Engineer: A tryptophan lies among phenylalanines and charged side chains at this site on holo-acyl carrier protein synthase from Malacoplasma penetrans. We start with an 84-residue minibinder.

Target: MNYKMEKTINKPNFNIGIDVTKIDYFVNKSDKFIKRLLTDNEYNQYLKIDNNLKPRFLASRWALKEATFKAINEFHKIFFINIEFIKNDNNSYTCTTFKNVKVSISYDGNQVFATAIYLN

Starting binder: DDDDDDDEEDDEDNRELIKELKELVKEHGDDSEAIEKHLAKLLKKFGGPKGKASFFRRVRRFILEYDIDDDVAKKLEKALLKIV

Predicted complex (target, then binder):
């Protein structure tokens, strides 16, 4: 559980981030690259994914983190890598780092599209 | 022509930024304050008002792609947080 997300964050009080990323950029990335991109929990999830889906896993986490960083960076100083996501059974995503961040993701061919809304 | 699927203008600008980032790491990799100062200068040179998010994305890609020391990578990420 994070700090309580104060309304010290007393700025108005939602923000949005968006990112679009190519899946094939993430083909054949080194373990060092992957470990720099993913939290430990995400890396454990990554190891369980079928190899043919691993590039999409990496692309989705990059896009989610980029979108979320853009939504929160005026409010929170956090390392990009420490923004963490889990994929739910219904294929939606939850940000485990911030309860008040909601995200959505979509795929089109070689592209991942991620949106993030930060709600105060 | 046949490789114009990618943006060639971005390629040259990106090569120049990568060169500057490599020099920054080489010259100042152990000095957090110098990294912050120099990275802020690079933001002004390569970022501009509409390019701020693109600049941060490109620096994060540099940190992921290039085999720089983990301590230097963390200093770069910390600097990005400060110049946001």
């Amino acid at each position: 559980m994070n700090y309580k997300m104060e309304k010290t964050i007393n700025k108005p009080n939602f923000n949005i981030g968006i990112d679009v990323t190519k899946i094939d950029y993430f083909v054949n990335k080194s373990d060092k690259f992957i470990k720099r991109l993913l939290t430990d929990n995400e890396y454990n999830q990554y190891l369980k994914i079928d190899n043919n889906l691993k590039p999409r896993f990496l692309a989705s986490r990059w896009a989610l983190k980029e979108a979320t960083f853009k939504a929160i960076n005026e409010f929170h100083k956090i390392f990009f890598i420490n923004i963490e996501f889990i994929k739910n059974d219904n294929n939606s995503y939850t940000c485990t780092t911030f309860k008040n961040v909601k995200v959505s993701i979509s795929y089109d061919g070689n592209q991942v599209f991620a949106t993030a809304i930060y709600l105060n | 022509d046949d490789d114009d699927d990618d943006d060639e203008e971005d390629d040259e600008d990106n090569r120049e930024l990568i060169k500057e980032l490599k020099e920054l790491v080489k010259e100042h990799g152990d000095d957090s304050e110098a990294i912050e100062k120099h990275l802020a200068k690079l933001l002004k040179k390569f970022g501009g008002p509409k390019g701020k998010a693109s600049f941060f994305r490109r620096v994060r890609r540099f940190i992921l792609e290039y085999d720089i020391d983990d301590d230097v990578a963390k200093k770069l990420e910390k600097a990005l947080l400060k110049i946001v």

How are mutations judged?

Analyst: Each design is compared with the baseline, the best so far. All structures and outcomes are computed, with nothing measured in a lab.

Engineer: Take L64M with E65F, in the binder's third helix. Leu64 rests against the target's Phe33, Arg36, Leu37 and Trp62, while Glu65 bonds to its Tyr25 and Lys29.

Analyst: The pair is predicted to be neutral, so the baseline stands. Met64 keeps leucine's partners, Phe65 meets the target's Phe26 and Trp62, and the binder shifts. New packing may offset the lost polar bonds.

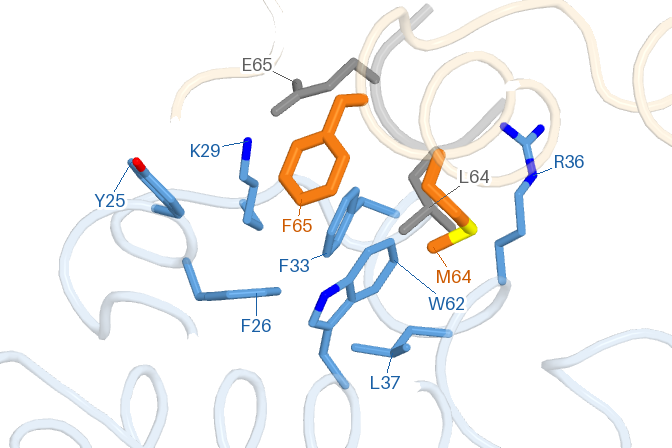
L64M and E65F near the target's Tyr25, Phe33 and Trp62, with old side chains gray, new ones orange and target residues blue. The close-ups each come from a single predicted structure, whose polar contacts are dashed; the text counts only contacts that most of the models share.

Engineer: What about L64F with L81F? Leu81, in the binder's fourth helix, touches the target's loop from Lys77 to Phe79.

Analyst: The modelled interface is about as good, and neither is kept. Phe64 additionally reaches the target's Phe80 and Ile81, and Phe81 its Phe69, but binder Asp67 loses its salt bridge to target Lys32. Gains and losses may cancel.

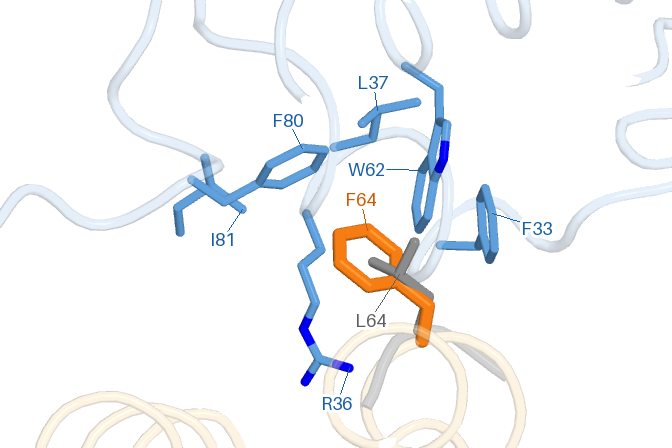
L64F beside the target's Phe33, Trp62 and Phe80.

Engineer: And R60N with K78A? Binder Arg60 lies against the target's Trp62, Phe69 and Phe80 and pairs with its Glu66. Binder Lys78 touches target Phe79.

Analyst: The modelled interface improves, making this the baseline. Asn60 sits against the target's Phe79 and Phe80, while Ala78 has no lasting contact. The binder moves, bringing its Phe56 onto target Ile78 and Phe79. Shorter side chains may let it settle against that loop.

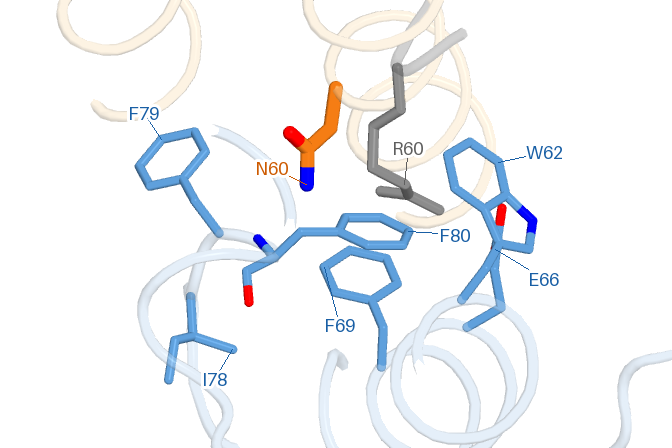
R60N among the target's Trp62, Glu66, Phe79 and Phe80.

Engineer: How do I63S and A73K fare? Binder Ile63 touches target Arg36 and hydrogen-bonds to it through the backbone. Binder Ala73 only grazes it.

Analyst: They are expected to hurt and are dropped. Ser63 hardly reaches that arginine, and Lys73 puts a positive charge beside it. Lost contact or repulsion could be responsible.

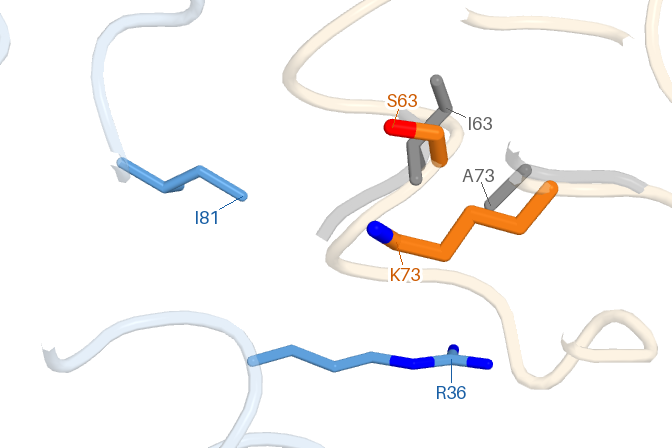
I63S and A73K around the target's Arg36.

Engineer: Consider R61Y with I68Y. Binder Arg61 touches target Trp62 and forms a salt bridge with target Glu66. Ile68, in a binder loop, makes backbone hydrogen bonds to the target's Lys32 and Arg36.

Analyst: The predicted effect is negative, so the baseline holds. Tyr68 preserves those bonds, but Tyr61 offers Glu66 a hydrogen bond in place of a charge pair, plausibly a poor trade.

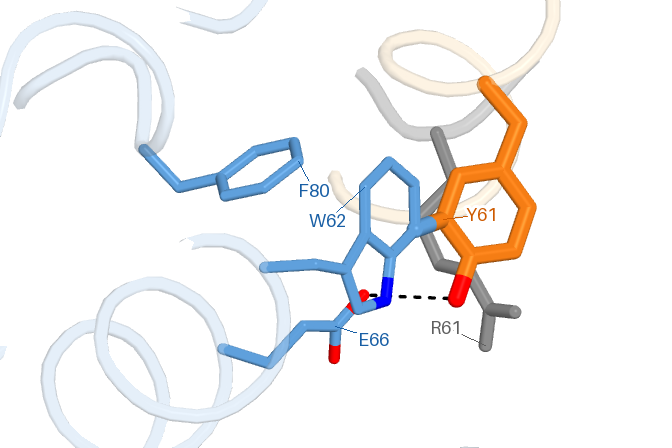
R61Y beside the target's Trp62 and Glu66.

Engineer: What of L64P with L81M? Binder Leu64 now covers the target's Phe33, Arg36, Leu37, Trp62 and Phe80, and binder Leu81 touches its Phe79.

Analyst: This is expected to be a weaker binder, and is set aside. Met81 adds target Lys77, but Pro64 loses Phe33 and Leu37. Proline also lacks the backbone NH a helix uses, which may contribute.

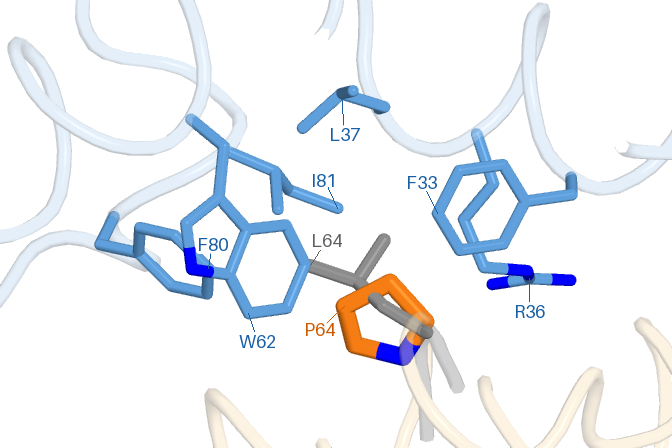
L64P facing the target's Phe33, Leu37 and Trp62.

Engineer: Take D70Y and E77Y, in the fourth helix. Binder Asp70 forms a salt bridge with target Arg36, and binder Glu77 leans on target Phe79.

Analyst: The modelled interface deteriorates sharply, and both are discarded. No reliable placement emerges, so contacts cannot explain it. Removing the arginine's acidic partner is one suspect, and added bulk another.

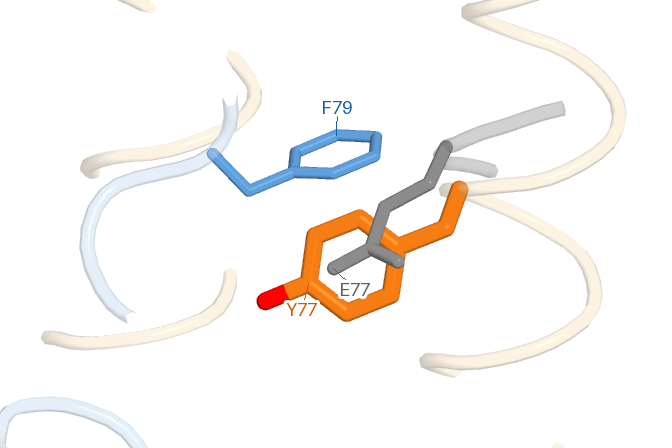
E77Y next to the target's Phe79.

Engineer: And F56I with E77R? Binder Phe56 spans the target's Phe69, Lys77, Ile78 and Phe79, the last shared with binder Glu77.

Analyst: They are predicted to be deleterious and go no further. Arg77 still touches Phe79, but Ile56 retains only Phe69. The ring's reach is probably what bridges the target's helix and loop.

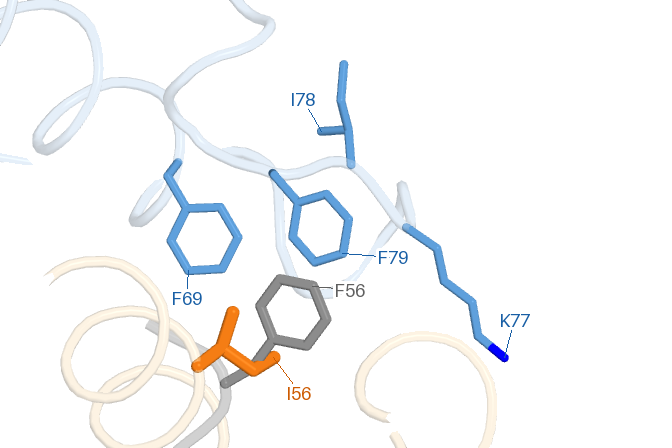
F56I near the target's Phe69, Ile78 and Phe79.

Engineer: How about A53G with L64I? Binder Ala53 touches target Asn73, and Leu64 occupies the patch around target Phe33 and Trp62.

Analyst: The predicted effect is positive, and both join the baseline. Gly53 just brushes target Phe69, Ile64 touches the target's Phe33, Arg36 and Phe80, and binder Arg57 gains Phe80. These contacts offer no clear explanation, and neither mutation can be singled out.

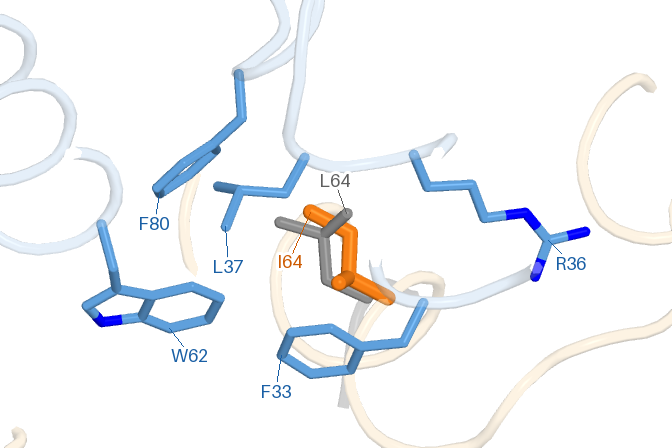
L64I among the target's Phe33, Arg36 and Phe80.

Engineer: Consider N60M with I64F. Binder Asn60 touches the target's Phe79 and Phe80, and Ile64 its Phe33, Arg36 and Phe80.

Analyst: The design is expected to be a much weaker binder, so it is dropped. Both replacements reach further, including to target Ile81, but the binder shifts and its Phe56 loses target Lys77. Phe64 appears in an earlier neutral design, so crowding alongside Met60 is a possibility.

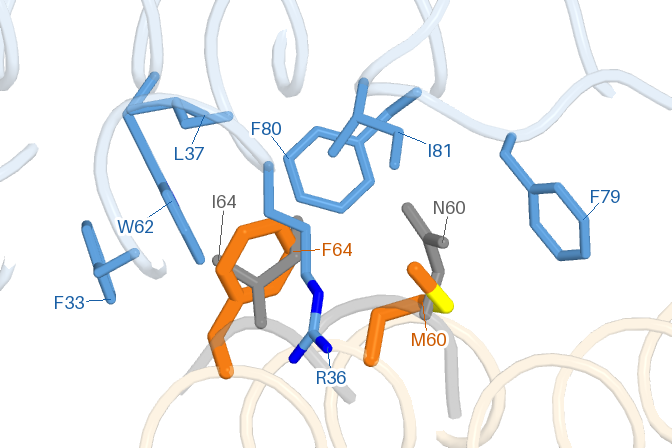
N60M and I64F against the target's Trp62, Phe80 and Ile81.

Engineer: What about R57L with I68Y? Binder Arg57 pairs with target Glu66 and touches the target's Phe69, Phe80 and positively charged Lys70. Binder Ile68 bonds to target Arg36 through the backbone.

Analyst: These are predicted to be beneficial and are carried forward. Leu57 stays on both phenylalanines, and Tyr68 keeps the backbone bond. Leucine plausibly suits the aromatic surface and avoids repelling Lys70, though binder Arg61 now lies near that lysine.

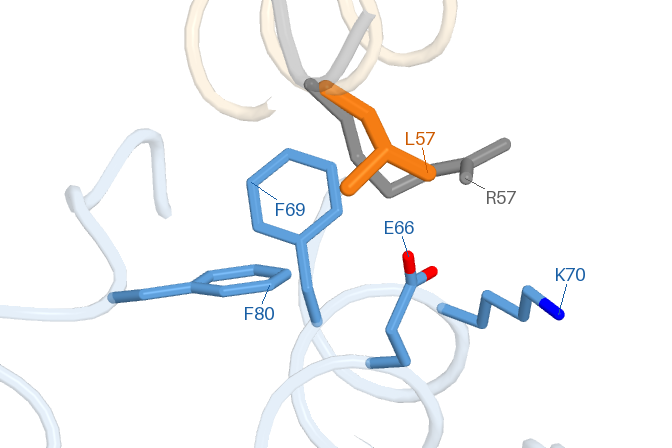
R57L beside the target's Glu66, Phe69, Lys70 and Phe80.

Engineer: And R61K alone? Binder Arg61 touches target Trp62 and pairs with target Glu66, close to that Lys70.

Analyst: It is expected to help and enters the baseline. Lys61 keeps the salt bridge and the tryptophan contact, and both it and binder Leu57 now nestle against Glu66. The close approach to Lys70 disappears, suggesting a better-placed positive charge.

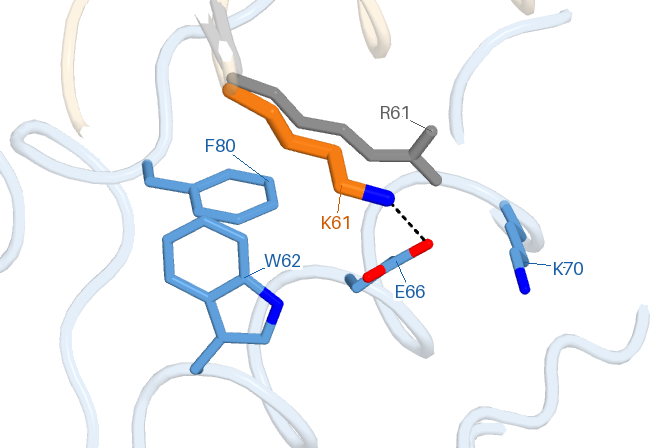
R61K among the target's Trp62, Glu66 and Lys70.

Engineer: Take I63K with I64E. Binder Ile63 has its backbone bond to target Arg36, and Ile64 now contacts the target's Phe33, Arg36, Leu37, Trp62 and Phe80.

Analyst: The predicted effect is strongly negative, leaving the baseline in place. The complex has no dependable arrangement. Burying glutamate among hydrophobic residues is probably costly, and lysine may repel Arg36.

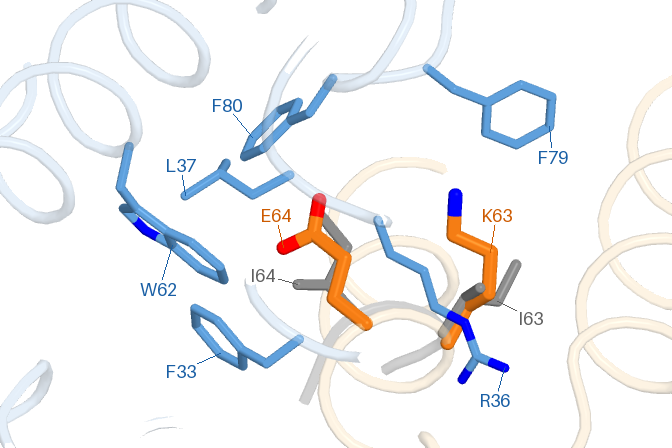
I63K and I64E, overlaid on the earlier design's pose, near the target's Phe33, Arg36 and Trp62.

Engineer: How do I64V and L81V fare? Binder Ile64 sits in that same patch, and binder Leu81 on target Phe79.

Analyst: They are expected to hurt badly and are not kept. Both valines retain those partners, and Val81 adds a backbone bond to target Lys77, so the contacts don't explain it. Valine may fill the space less well or favor a helix less.

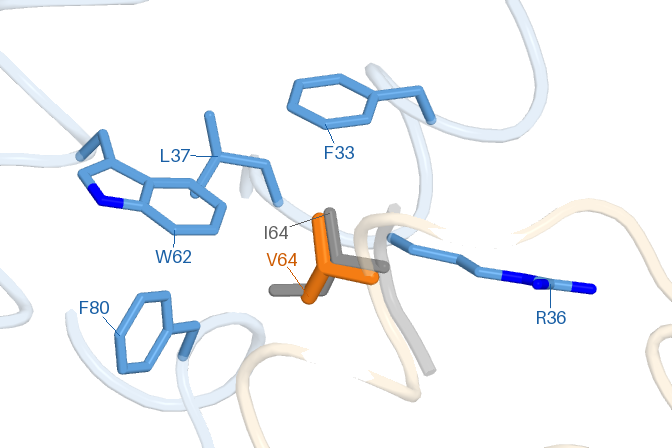
I64V facing the target's Phe33, Leu37, Trp62 and Phe80.

Engineer: What of F56Y with I64R? Binder Phe56 links target Phe69 to the loop, and Ile64 lies between target Phe33 and Phe80.

Analyst: The modelled interface deteriorates greatly, and the baseline stays. The binder's position becomes uncertain. Arg64 would bring charge into a hydrophobic patch beside target Arg36, though tyrosine's hydroxyl could also interfere.

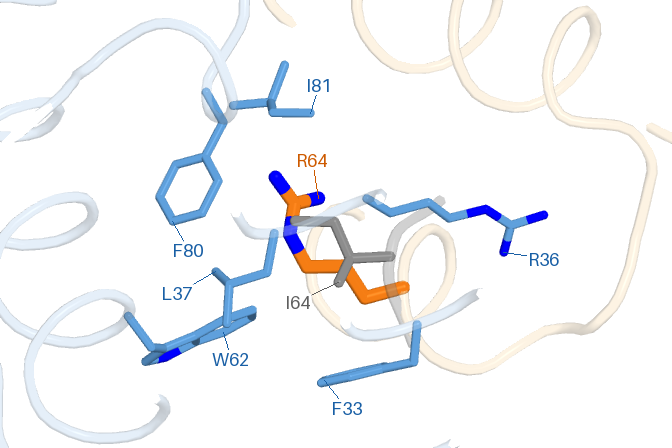
I64R among the target's Phe33, Arg36 and Trp62.

Engineer: And N60Q with D69S? Binder Asn60 rests on the target's Phe79 and Phe80, while binder Asp69 skims its Lys32 and Arg36.

Analyst: The pair is predicted to be highly deleterious and is dropped. Gln60 gains a hydrogen bond to Phe80's backbone and Ser69 remains peripheral, but binder Tyr66 loses its backbone bond to Arg36, and binder Leu80 leaves Phe79. Extra length or lost negative charge could be the cause.

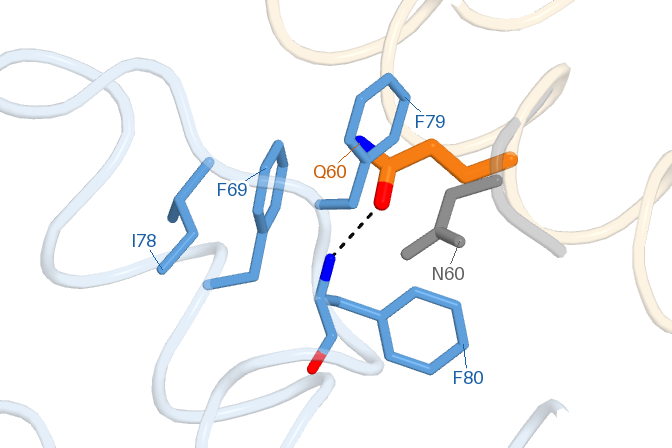
N60Q beside the target's Phe79 and Phe80.

Engineer: Which design is best overall?

Analyst: The one combining A53G, R57L, R60N, R61K, L64I, I68Y and K78A. It is expected to be a much stronger binder than the start, with a confidently modelled interface.

Final binder: DDDDDDDEEDDEDNRELIKELKELVKEHGDDSEAIEKHLAKLLKKFGGPKGKGSFFLRVNKFIIEYDYDDDVAKKLEAALLKIV

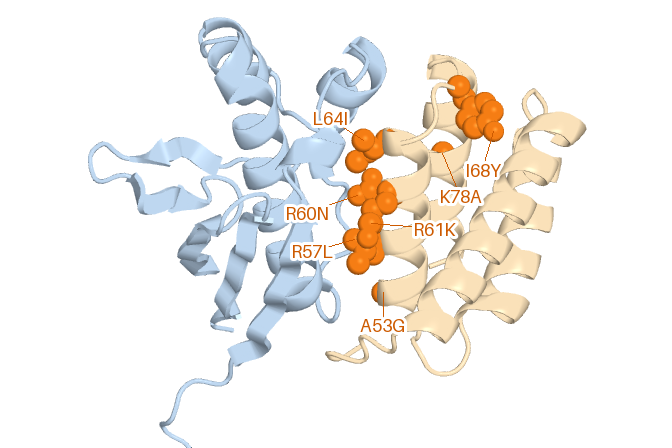
The whole final complex, with the target pale blue, the binder pale orange and side chains differing from the start as orange spheres.

Engineer: So what does this target want?

Analyst: The predictions favor a hydrophobic face on the binder's third helix: Phe56 spanning target Phe69 and the loop, Leu57 on target Phe69 and Phe80, and Ile64 against target Phe33, Leu37 and Trp62. They favor compact Asn60 by target Phe79, and Lys61 paired with target Glu66. Target Arg36 takes backbone bonds from binder positions 63, 66 and 68 and a salt bridge from Asp70, while the fourth helix covers Phe79.

They disfavor designs with charge, proline or valine at binder position 64, longer side chains at 60, or positive charge near target Arg36. Only R61K is tested alone, so the other preferences are inferred from pairs.